Fitting a nanobody to the helices of a UPF0033 domain

How does a binder grip a surface that mixes grease with charge? The site on this UPF0033 domain-containing protein, from an uncultured archaeon, is mostly helical, with leucine, isoleucine and tryptophan lying among aspartates, lysines and an arginine. A nanobody must cover the nonpolar groups without stranding the charged ones away from water. All structures and outcomes here come from computer prediction, not measurement, and real binding may differ.

Target: MDSSPSLRPDKVVDARGIPCPGPLLRLIDEFKNLAAGDIISVYSTDEGVKVDCRAWARKSGNEFLGDFEREGYYEVAVKKIAGEM

Starting nanobody: QVQLVESGGGLVQAGGSLRLSCAASGITSSILFMGWYRQAPGKERELVAGIIITFDMTYYADSVKGRFTISRDNAKNTVYLQMNSLKPEDTAVYYCAAKAFGGDYYAYWGQGTQVTVSS

This is the structural model for those sequences.
Amino acid sequence: MDSSPSLRPDKVVDARGIPCPGPLLRLIDEFKNLAAGDIISVYSTDEGVKVDCRAWARKSGNEFLGDFEREGYYEVAVKKIAGEM
Amino acid sequence: QVQLVESGGGLVQAGGSLRLSCAASGITSSILFMGWYRQAPGKERELVAGIIITFDMTYYADSVKGRFTISRDNAKNTVYLQMNSLKPEDTAVYYCAAKAFGGDYYAYWGQGTQVTVSS
């Protein structure tokens, strides 16, 4: 593995220290303020954020870009696909 | 401006069942999440079960998985907690809580309903 994915989020939500489903709830609350094509990342120390955000992106019709391990936390990114939602 | 009213608590023998109800009123269209929390004496309040309203995504504490089921009325104003196979350690005050879009953190709480499970 030679490089990390390049990630340029338009918005970052810091939810470290908050147990699931809190990180997802913070992401959803901010998501309504995004434009189509925007990328939001959430930072979390609860591993459940990975499953939560993937499931939510699927159910909401948005694009799950990935989960990334950082130093002591997870970063999860979702792209807003259309103005629906 | 959301108000929550719990009902359904009581005293029950271990192994028994109870069903809690939480009726929401006010500006309920803004609710993102409804959940049940519980607090035993001397313990911190903990999430037991919750549901993200618009996406029907449910959450359960590990200690209640397989025994408790959260659901909501299709009319969208009432959330239920079916509690089966109750144990003495489930004894607590159970609170309904709701989180609104764009609202303050921990925006709305019910008054609480006591659940007591006797051996």

Numbering runs sequentially along each chain, not by an antibody scheme. Mutations are always in the binder, and the residues they touch belong to the target. Binder positions 32 and 33 lie in the CDR1 loop, 52 to 59 in CDR2, and 99 to 107 in CDR3. Each round modifies the parent sequence, the best design so far, and only an improvement replaces it.

Q: Round 1 makes p.Phe55Arg/p.Phe101Met/p.Tyr105Phe. Phe55 rests on target Trp56 and Ser60, Phe101 on Asp29 and Lys32, and Tyr105 hydrogen-bonds to Arg26. Which way does predicted binding move?

A: Sharply downward, with no reliable pose. Trading a ring for a positive charge near target Lys59 may contribute, though the mutations cannot be separated.

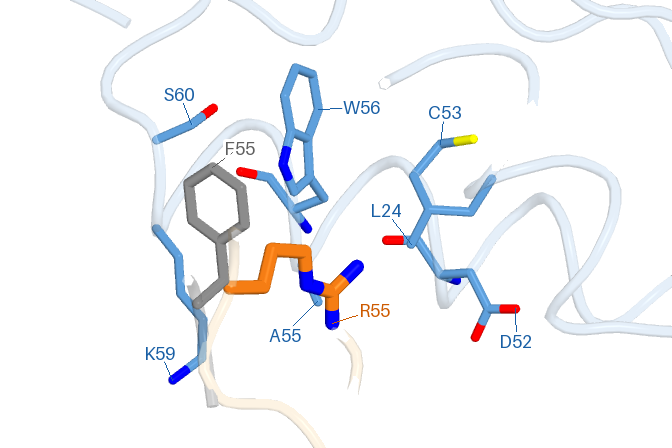
p.Phe55Arg overlaid on the parent pose near target Trp56, Lys59 and Ser60, with the old side chain gray, the new orange and target residues blue. Here and below, any dashes link polar atoms that lie close in one sampled model; some don't hold up in repeat predictions, and the text doesn't count them.

Q: Round 2 tries p.Phe33Tyr/p.Gly103Ser/p.Ala107Asn. Phe33 covers target Pro21 and Leu25; the others have no stable partner. Is predicted binding preserved?

A: Yes, essentially. Tyr33 covers the same pair, probably because the ring remains. Ser103 grazes Asp29, Asn107 finds nothing, and the binder's framework Leu47 leaves Pro21.

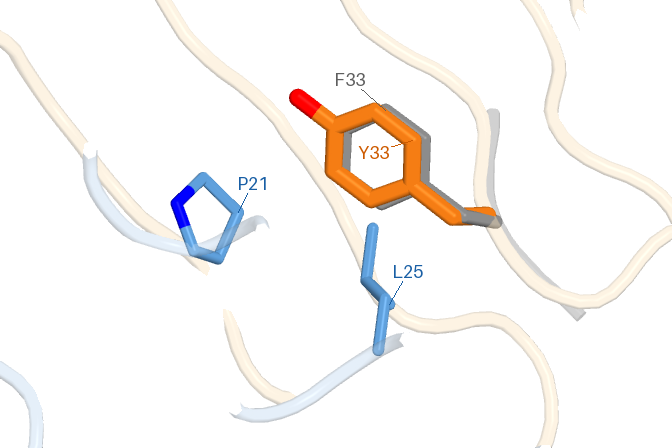
p.Phe33Tyr beside target Pro21 and Leu25.

Q: For round 3, imagine p.Ile52Ala/p.Phe55Leu/p.Gly102Asn. Ile52 meets target Leu24, Leu25 and Ile28, Phe55 meets Trp56 and Ser60, and Gly102's backbone bonds to Asp29. How would modelled affinity compare?

A: Much lower, without a credible pose. Shrinking neighboring nonpolar side chains plausibly hollows the interface, and replacing glycine may also strain CDR3.

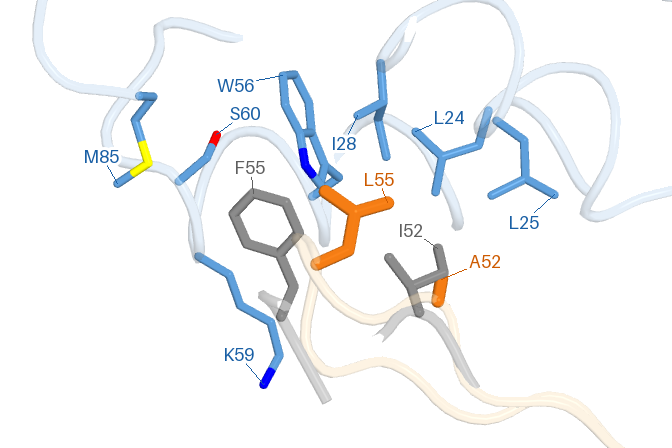
p.Ile52Ala/p.Phe55Leu overlaid on the parent pose near target Leu24, Leu25, Ile28 and Trp56.

Q: Round 4 brings p.Ile53Leu/p.Ala100Leu/p.Phe101Leu. Only Phe101 has steady partners, target Asp29 and Lys32. In which direction does computed binding shift?

A: Neither, appreciably. Leu101 brushes Ile28, Asp29 and Lys32, Leu100 skims Asp29, and Leu53 stays clear. A ring at 101 appears dispensable.

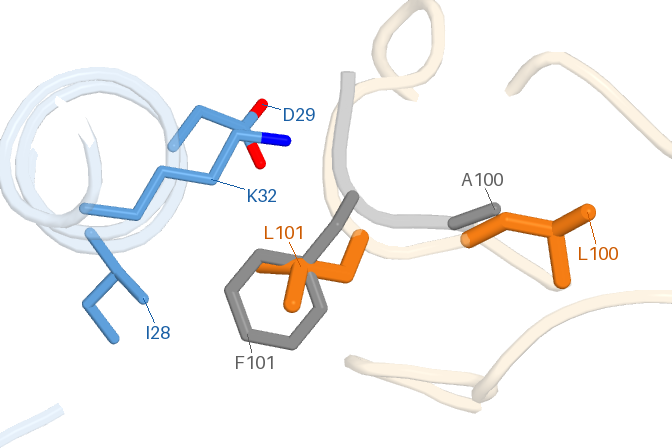
p.Ala100Leu/p.Phe101Leu near target Ile28, Asp29 and Lys32.

Q: Round 5 tests p.Phe33Tyr/p.Phe55Ile/p.Phe101Tyr. These phenylalanines cover target Pro21 and Leu25, Trp56 and Ser60, and Asp29 and Lys32, respectively. Does predicted binding hold?

A: No, it is reduced, and the pose shifts. Ile55 moves to Ile28, Tyr33 retains only Pro21, and Tyr101 disengages. New hydrogen bonds to target Lys59 and Cys20 apparently fail to repay the lost packing.

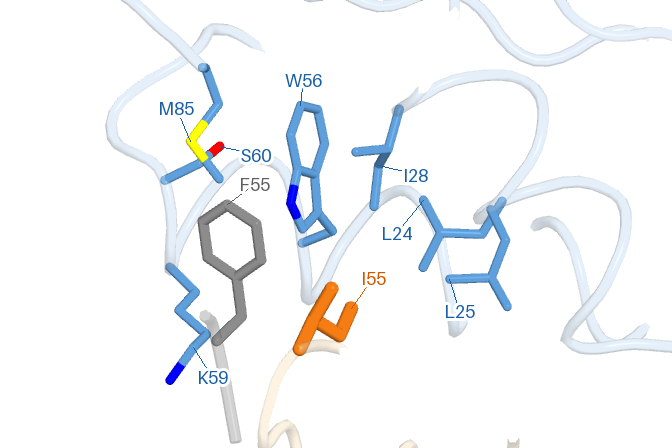
p.Phe55Ile near target Ile28, Trp56 and Ser60.

Q: For round 6, picture p.Phe55Tyr/p.Gly103Ser/p.Tyr105Gly. Phe55 lies against target Trp56 and Ser60, Gly103 is free, and Tyr105 bonds to Arg26. How would predicted affinity compare?

A: Higher, making this the parent sequence. Tyr55 keeps the packing and adds a backbone hydrogen bond with Lys59, a possible source of the gain. Ser103 grazes Asp29, and Gly105 gives up the Arg26 bond, which seems expendable.

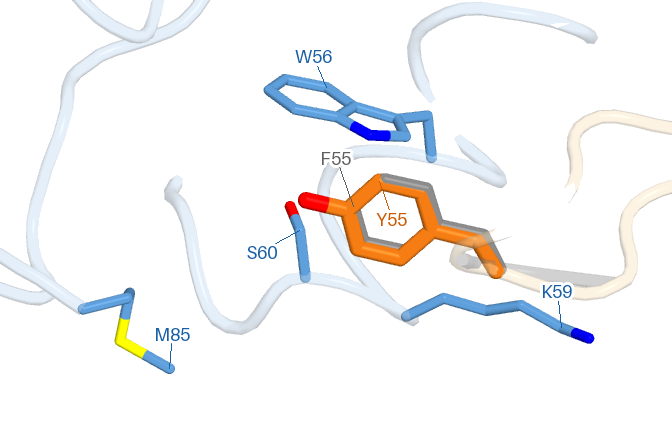
p.Phe55Tyr beside target Trp56, Lys59 and Ser60.

Q: Round 7 makes p.Phe101Val/p.Gly102Ile/p.Tyr106Phe. Phe101 now touches target Ile28, Asp29 and Lys32, Gly102 bonds to Asp29, and Tyr106 has no partner. Which way does modelled binding go?

A: Steeply downward. Val101 and Phe106 make no lasting contact, and the binder's Lys99 leaves Leu25. Ile102 presses on Asp29 without the backbone bond, probably a poor exchange beside a carboxylate.

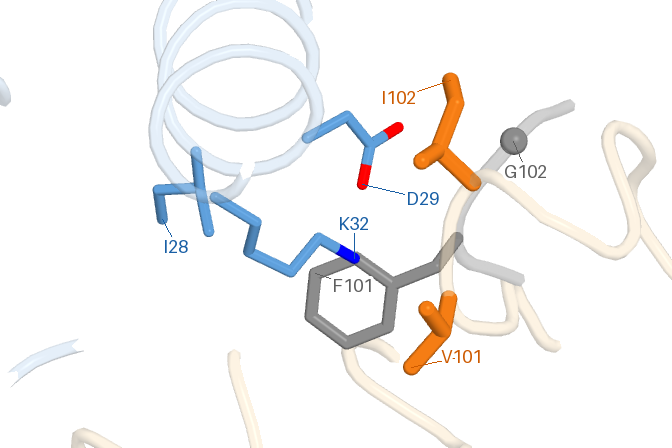
p.Phe101Val/p.Gly102Ile near target Ile28, Asp29 and Lys32.

Q: Round 8 tries p.Met57Tyr/p.Phe101Tyr/p.Gly102Arg. Met57 lies along target Ala55, Trp56 and Lys59, Phe101 along Ile28, Asp29 and Lys32, and Gly102 bonds to Asp29. Is predicted binding preserved?

A: No, it falls greatly, and no dependable pose emerges. Arginine could in principle pair with Asp29, but added bulk at 57 or 102 may spoil the fit.

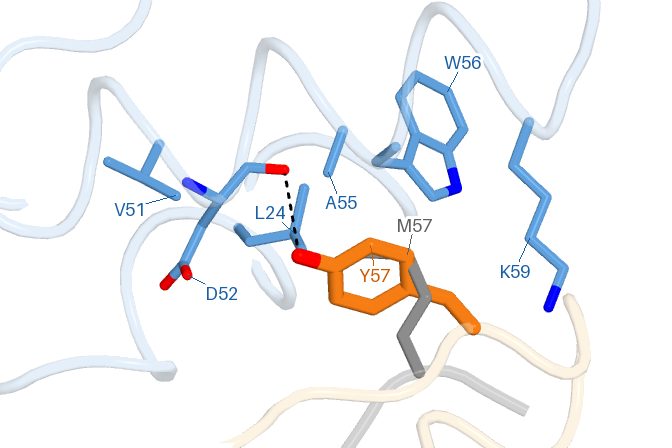
p.Met57Tyr near target Ala55, Trp56 and Lys59.

Q: For round 9, imagine p.Tyr55Trp/p.Phe101Leu/p.Ala107Phe. Tyr55 engages target Trp56, Lys59 and Ser60, Phe101 meets Ile28, Asp29 and Lys32, and Ala107 is free. How would computed affinity compare?

A: Higher, so these mutations join the parent sequence. Trp55 spans Ile28, Trp56, Lys59 and Ser60, and its broader ring plausibly buries more nonpolar surface. Leu101 holds Ile28 and Lys32, while Phe107 skims Leu25. The binder's Asp104 gains a backbone bond to Asp29, bringing like charges close.

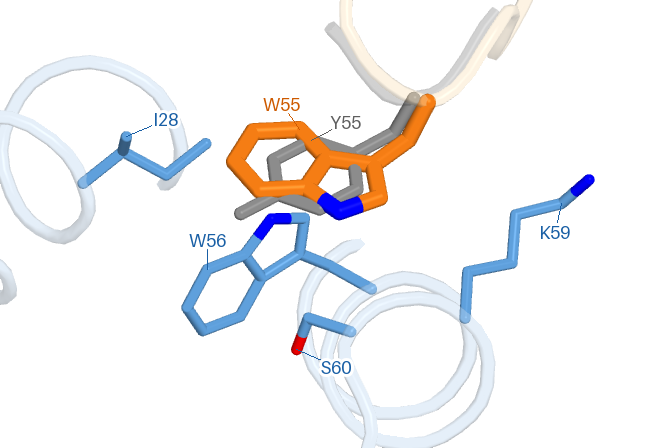
p.Tyr55Trp among target Ile28, Trp56, Lys59 and Ser60.

Q: Round 10 brings p.Trp55Tyr/p.Ala100Leu/p.Asp104Ser. Trp55 spans target Ile28, Trp56, Lys59 and Ser60, Ala100 grazes Asp29, and Asp104 has backbone bonds with Arg26 and Asp29. Which way does predicted binding move?

A: Downward. Tyr55 exchanges packing on Lys59 for a backbone bond, Leu100 still only grazes Asp29, and the binder's Leu101 leaves Ile28. Ser104 removes the repulsion but drops the Arg26 bond. Thinner packing may explain the decline.

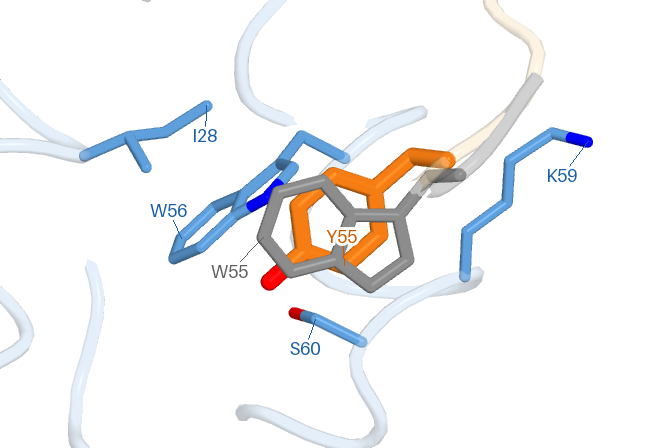
p.Trp55Tyr among target Ile28, Trp56, Lys59 and Ser60.

Q: Round 11 tests p.Phe33Trp/p.Asp104Tyr/p.Gly105Glu. Phe33 covers target Pro21 and Leu25, Asp104 bonds to Arg26 and Asp29, and Gly105 brushes Arg26. Does modelled binding survive?

A: Yes, about unchanged. Trp33 covers the same pair. Tyr104 keeps the Asp29 bond, packs there and on Glu30, and hydrogen-bonds to Glu30. Lost contact with Arg26, and between binder Lys99 and Leu25, may offset this.

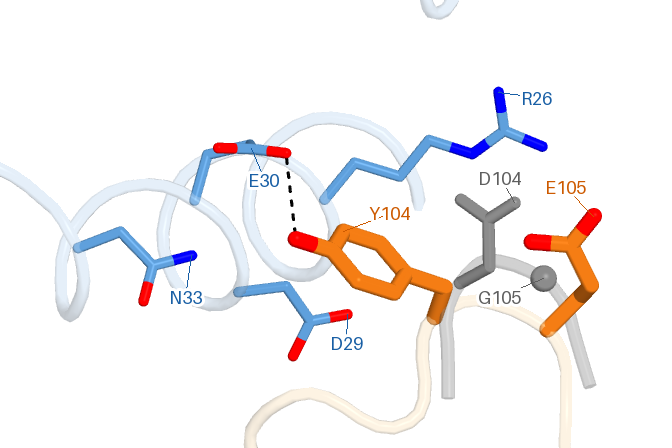
p.Asp104Tyr/p.Gly105Glu near target Arg26, Asp29 and Glu30.

Q: For round 12, picture p.Ala100Ile/p.Asp104Tyr/p.Phe107Leu. Ala100 grazes target Asp29, Asp104 bonds to Arg26 and Asp29, and Phe107 skims Leu25. How would predicted affinity compare?

A: Far lower. Ile100 still grazes Asp29, Tyr104 keeps only the Asp29 bond, and Leu107 detaches. The binder's Phe33 and Leu101 leave Pro21 and Ile28, suggesting that CDR3 changes can loosen packing elsewhere.

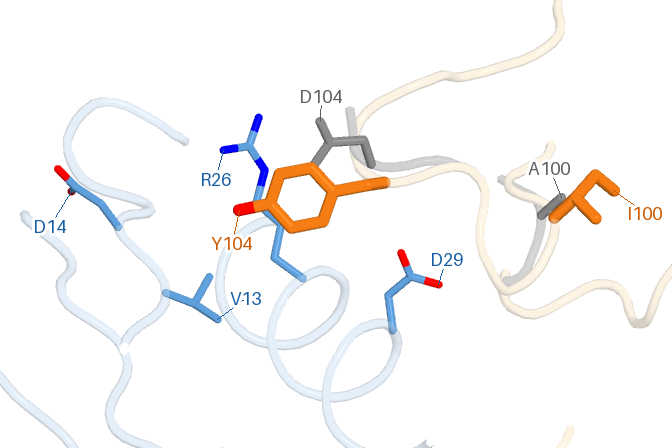
p.Ala100Ile/p.Asp104Tyr near target Arg26 and Asp29.

Q: Round 13 makes p.Trp55Tyr/p.Ala100Leu/p.Asp104Tyr. Trp55 reaches from target Ile28 to Ser60, Ala100 brushes Asp29, and Asp104 bonds to Arg26 and Asp29. What direction does computed binding take?

A: Downward. The contacts mirror round 10, including binder Leu101 leaving Ile28. With serine and tyrosine at 104 faring alike, suspicion falls on the shared mutations at 55 and 100.

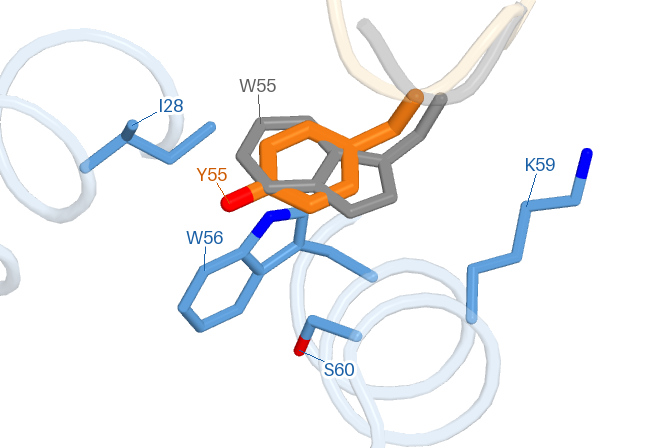
p.Trp55Tyr beside target Ile28, Trp56, Lys59 and Ser60.

Q: Round 14 tries p.Leu32Met/p.Tyr59Ile/p.Leu101Ile. Leu32 touches target Leu25 and Ile28, Tyr59 touches Pro21 and Asp52, and Leu101 touches Ile28 and Lys32. Is predicted binding preserved?

A: No, it is reduced. Met32 keeps its partners, but Ile59 loses Asp52, Ile101 merely brushes Asp29 and Lys32, and binder Asp104 loses its backbone bonds. Despite new framework contacts at Cys20 and Pro21, CDR3 seems less well seated.

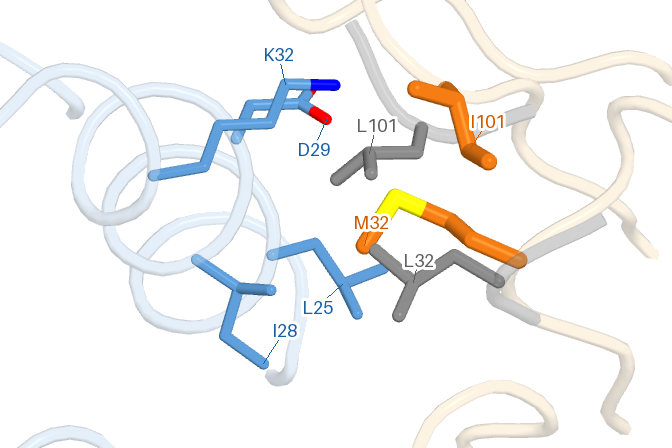
p.Leu32Met/p.Leu101Ile near target Leu25, Ile28, Asp29 and Lys32.

Q: For round 15, imagine p.Leu32Pro/p.Phe33Leu/p.Asp104Ala. Leu32 and Phe33 together cover target Pro21, Leu25 and Ile28; Asp104 bonds to Arg26 and Asp29. How would modelled affinity compare?

A: Much lower, with no trustworthy pose. Proline may distort CDR1 while the missing ring uncovers nonpolar surface; alanine's share is unknown.

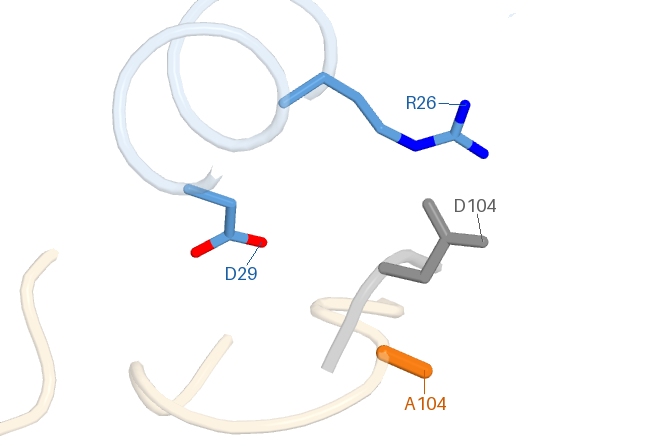
p.Asp104Ala near target Arg26 and Asp29.

Q: Round 16 brings p.Phe33Trp/p.Ile53Leu/p.Asp104Gly. Phe33 covers target Pro21 and Leu25, Ile53 is free, and Asp104 bonds to Arg26 and Asp29, close to the latter's charge. Which way does predicted binding move?

A: Upward, giving a new parent sequence. Trp33 keeps both partners and Leu53 has none. Gly104 retains the Asp29 bond without the repulsion. Other neutral replacements bring no gain, so glycine's flexibility or the accompanying mutations may matter too.

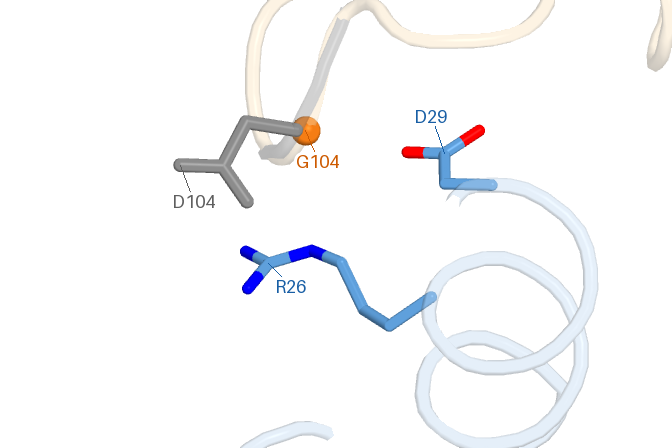
p.Asp104Gly near target Arg26 and Asp29.

Q: Round 17 tests p.Trp33Phe/p.Trp55Tyr/p.Gly104Ser. Trp33 covers target Pro21 and Leu25, Trp55 spans Ile28, Trp56, Lys59, Ser60 and now Met85, and Gly104 bonds to Asp29. Does computed binding hold?

A: No, it drops greatly. Phe33 and Ser104 keep their partners, while Tyr55 loses Ile28 and Met85. Smaller rings probably bury less, though the contacts only partly explain so large a fall.

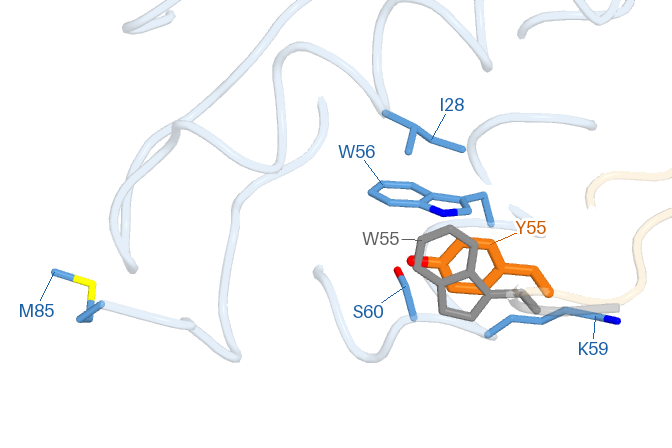
p.Trp55Tyr among target Ile28, Trp56, Lys59, Ser60 and Met85.

Q: For round 18, picture p.Met57Leu/p.Gly102Lys/p.Gly104Asp. Met57 lies along target Ala55, Trp56 and Lys59, and both glycines bond to Asp29 through the backbone. How would predicted affinity compare?

A: Far lower, and no convincing pose forms. Earlier parents tolerate Asp104, so branched Leu57 or the side chain added at 102 seems the likelier cause.

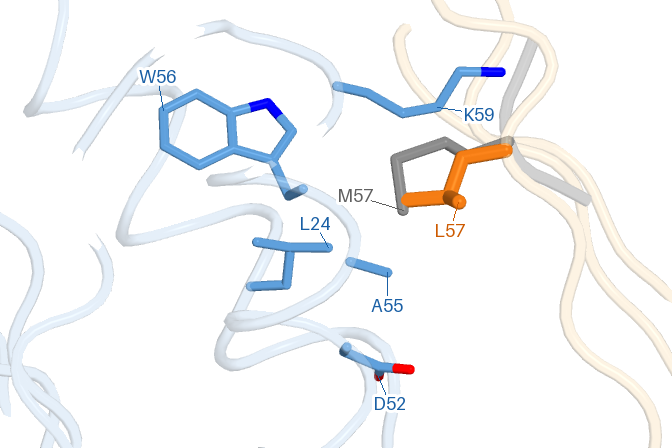
p.Met57Leu near target Ala55, Trp56 and Lys59.

Q: Round 19 makes p.Ile52Leu/p.Tyr59Asn/p.Gly102Trp. Ile52 meets target Leu24 and Leu25, Tyr59 meets Pro21 and Asp52, and Gly102 bonds to Asp29. Which way does modelled binding go?

A: Downward. Leu52 shifts to Ile28, which binder Leu101 leaves, and Asn59 hydrogen-bonds to Asp52 but loses Pro21. Trp102 keeps the backbone bond and reaches Lys32, so glycine is not essential for that bond. The rearranged packing presumably fits less well.

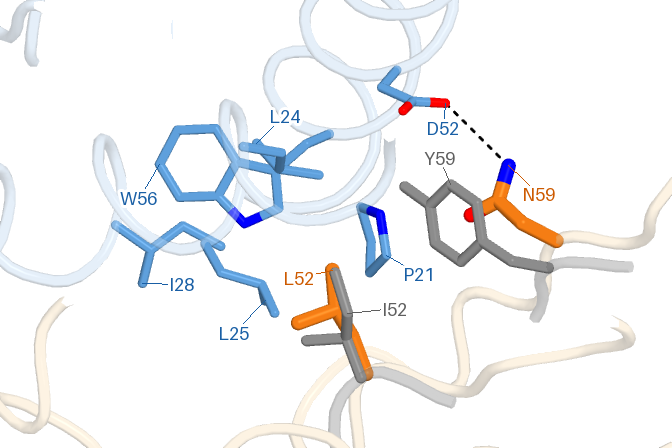
p.Ile52Leu/p.Tyr59Asn near target Pro21, Leu24, Leu25, Ile28 and Asp52.

The best design overall comes from round 16 and carries the mutations of rounds 6, 9 and 16. Its predicted binding is far better than the starting nanobody's, with a confidently modelled interface.

Final nanobody: QVQLVESGGGLVQAGGSLRLSCAASGITSSILWMGWYRQAPGKERELVAGIILTWDMTYYADSVKGRFTISRDNAKNTVYLQMNSLKPEDTAVYYCAAKALGSGGYFYWGQGTQVTVSS

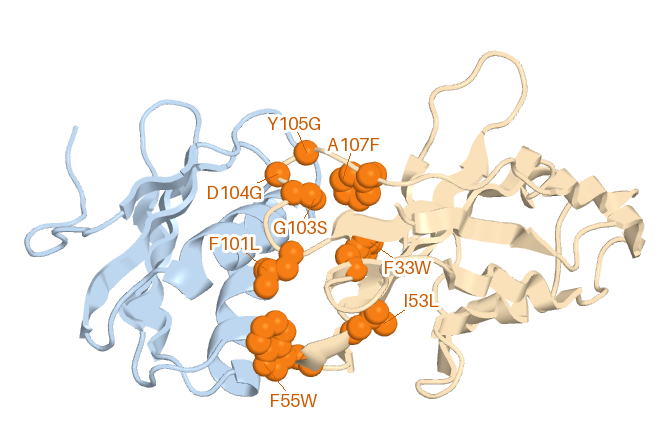
The final complex, with the target pale blue, the binder pale orange and side chains differing from the start as orange spheres.

What does this target want? The predictions favor nonpolar cover for its Pro21, Leu24, Leu25 and Ile28, supplied by the binder's Leu32, Ile52 and an aromatic at 33. They favor a broad ring at binder position 55, preferably tryptophan, reaching from target Ile28 across Trp56, Lys59 and Ser60 to Met85. Beside it, flexible Met57 follows target Ala55, Trp56 and Lys59, while Tyr59 covers Pro21 and Asp52.

In CDR3, they favor Leu101 against target Ile28, Lys32 and Met85, and glycines at 102 and 104 whose backbones bond to Asp29. The binder's Lys99 forms a salt bridge with that aspartate and rests on Leu25.

The predictions disfavor nonaromatic residues at binder position 55, side chains at 102, valine, isoleucine or tyrosine at 101, and replacements of Leu32, Ile52, Met57 or Tyr59. Because mutations always arrive together, each preference remains an inference.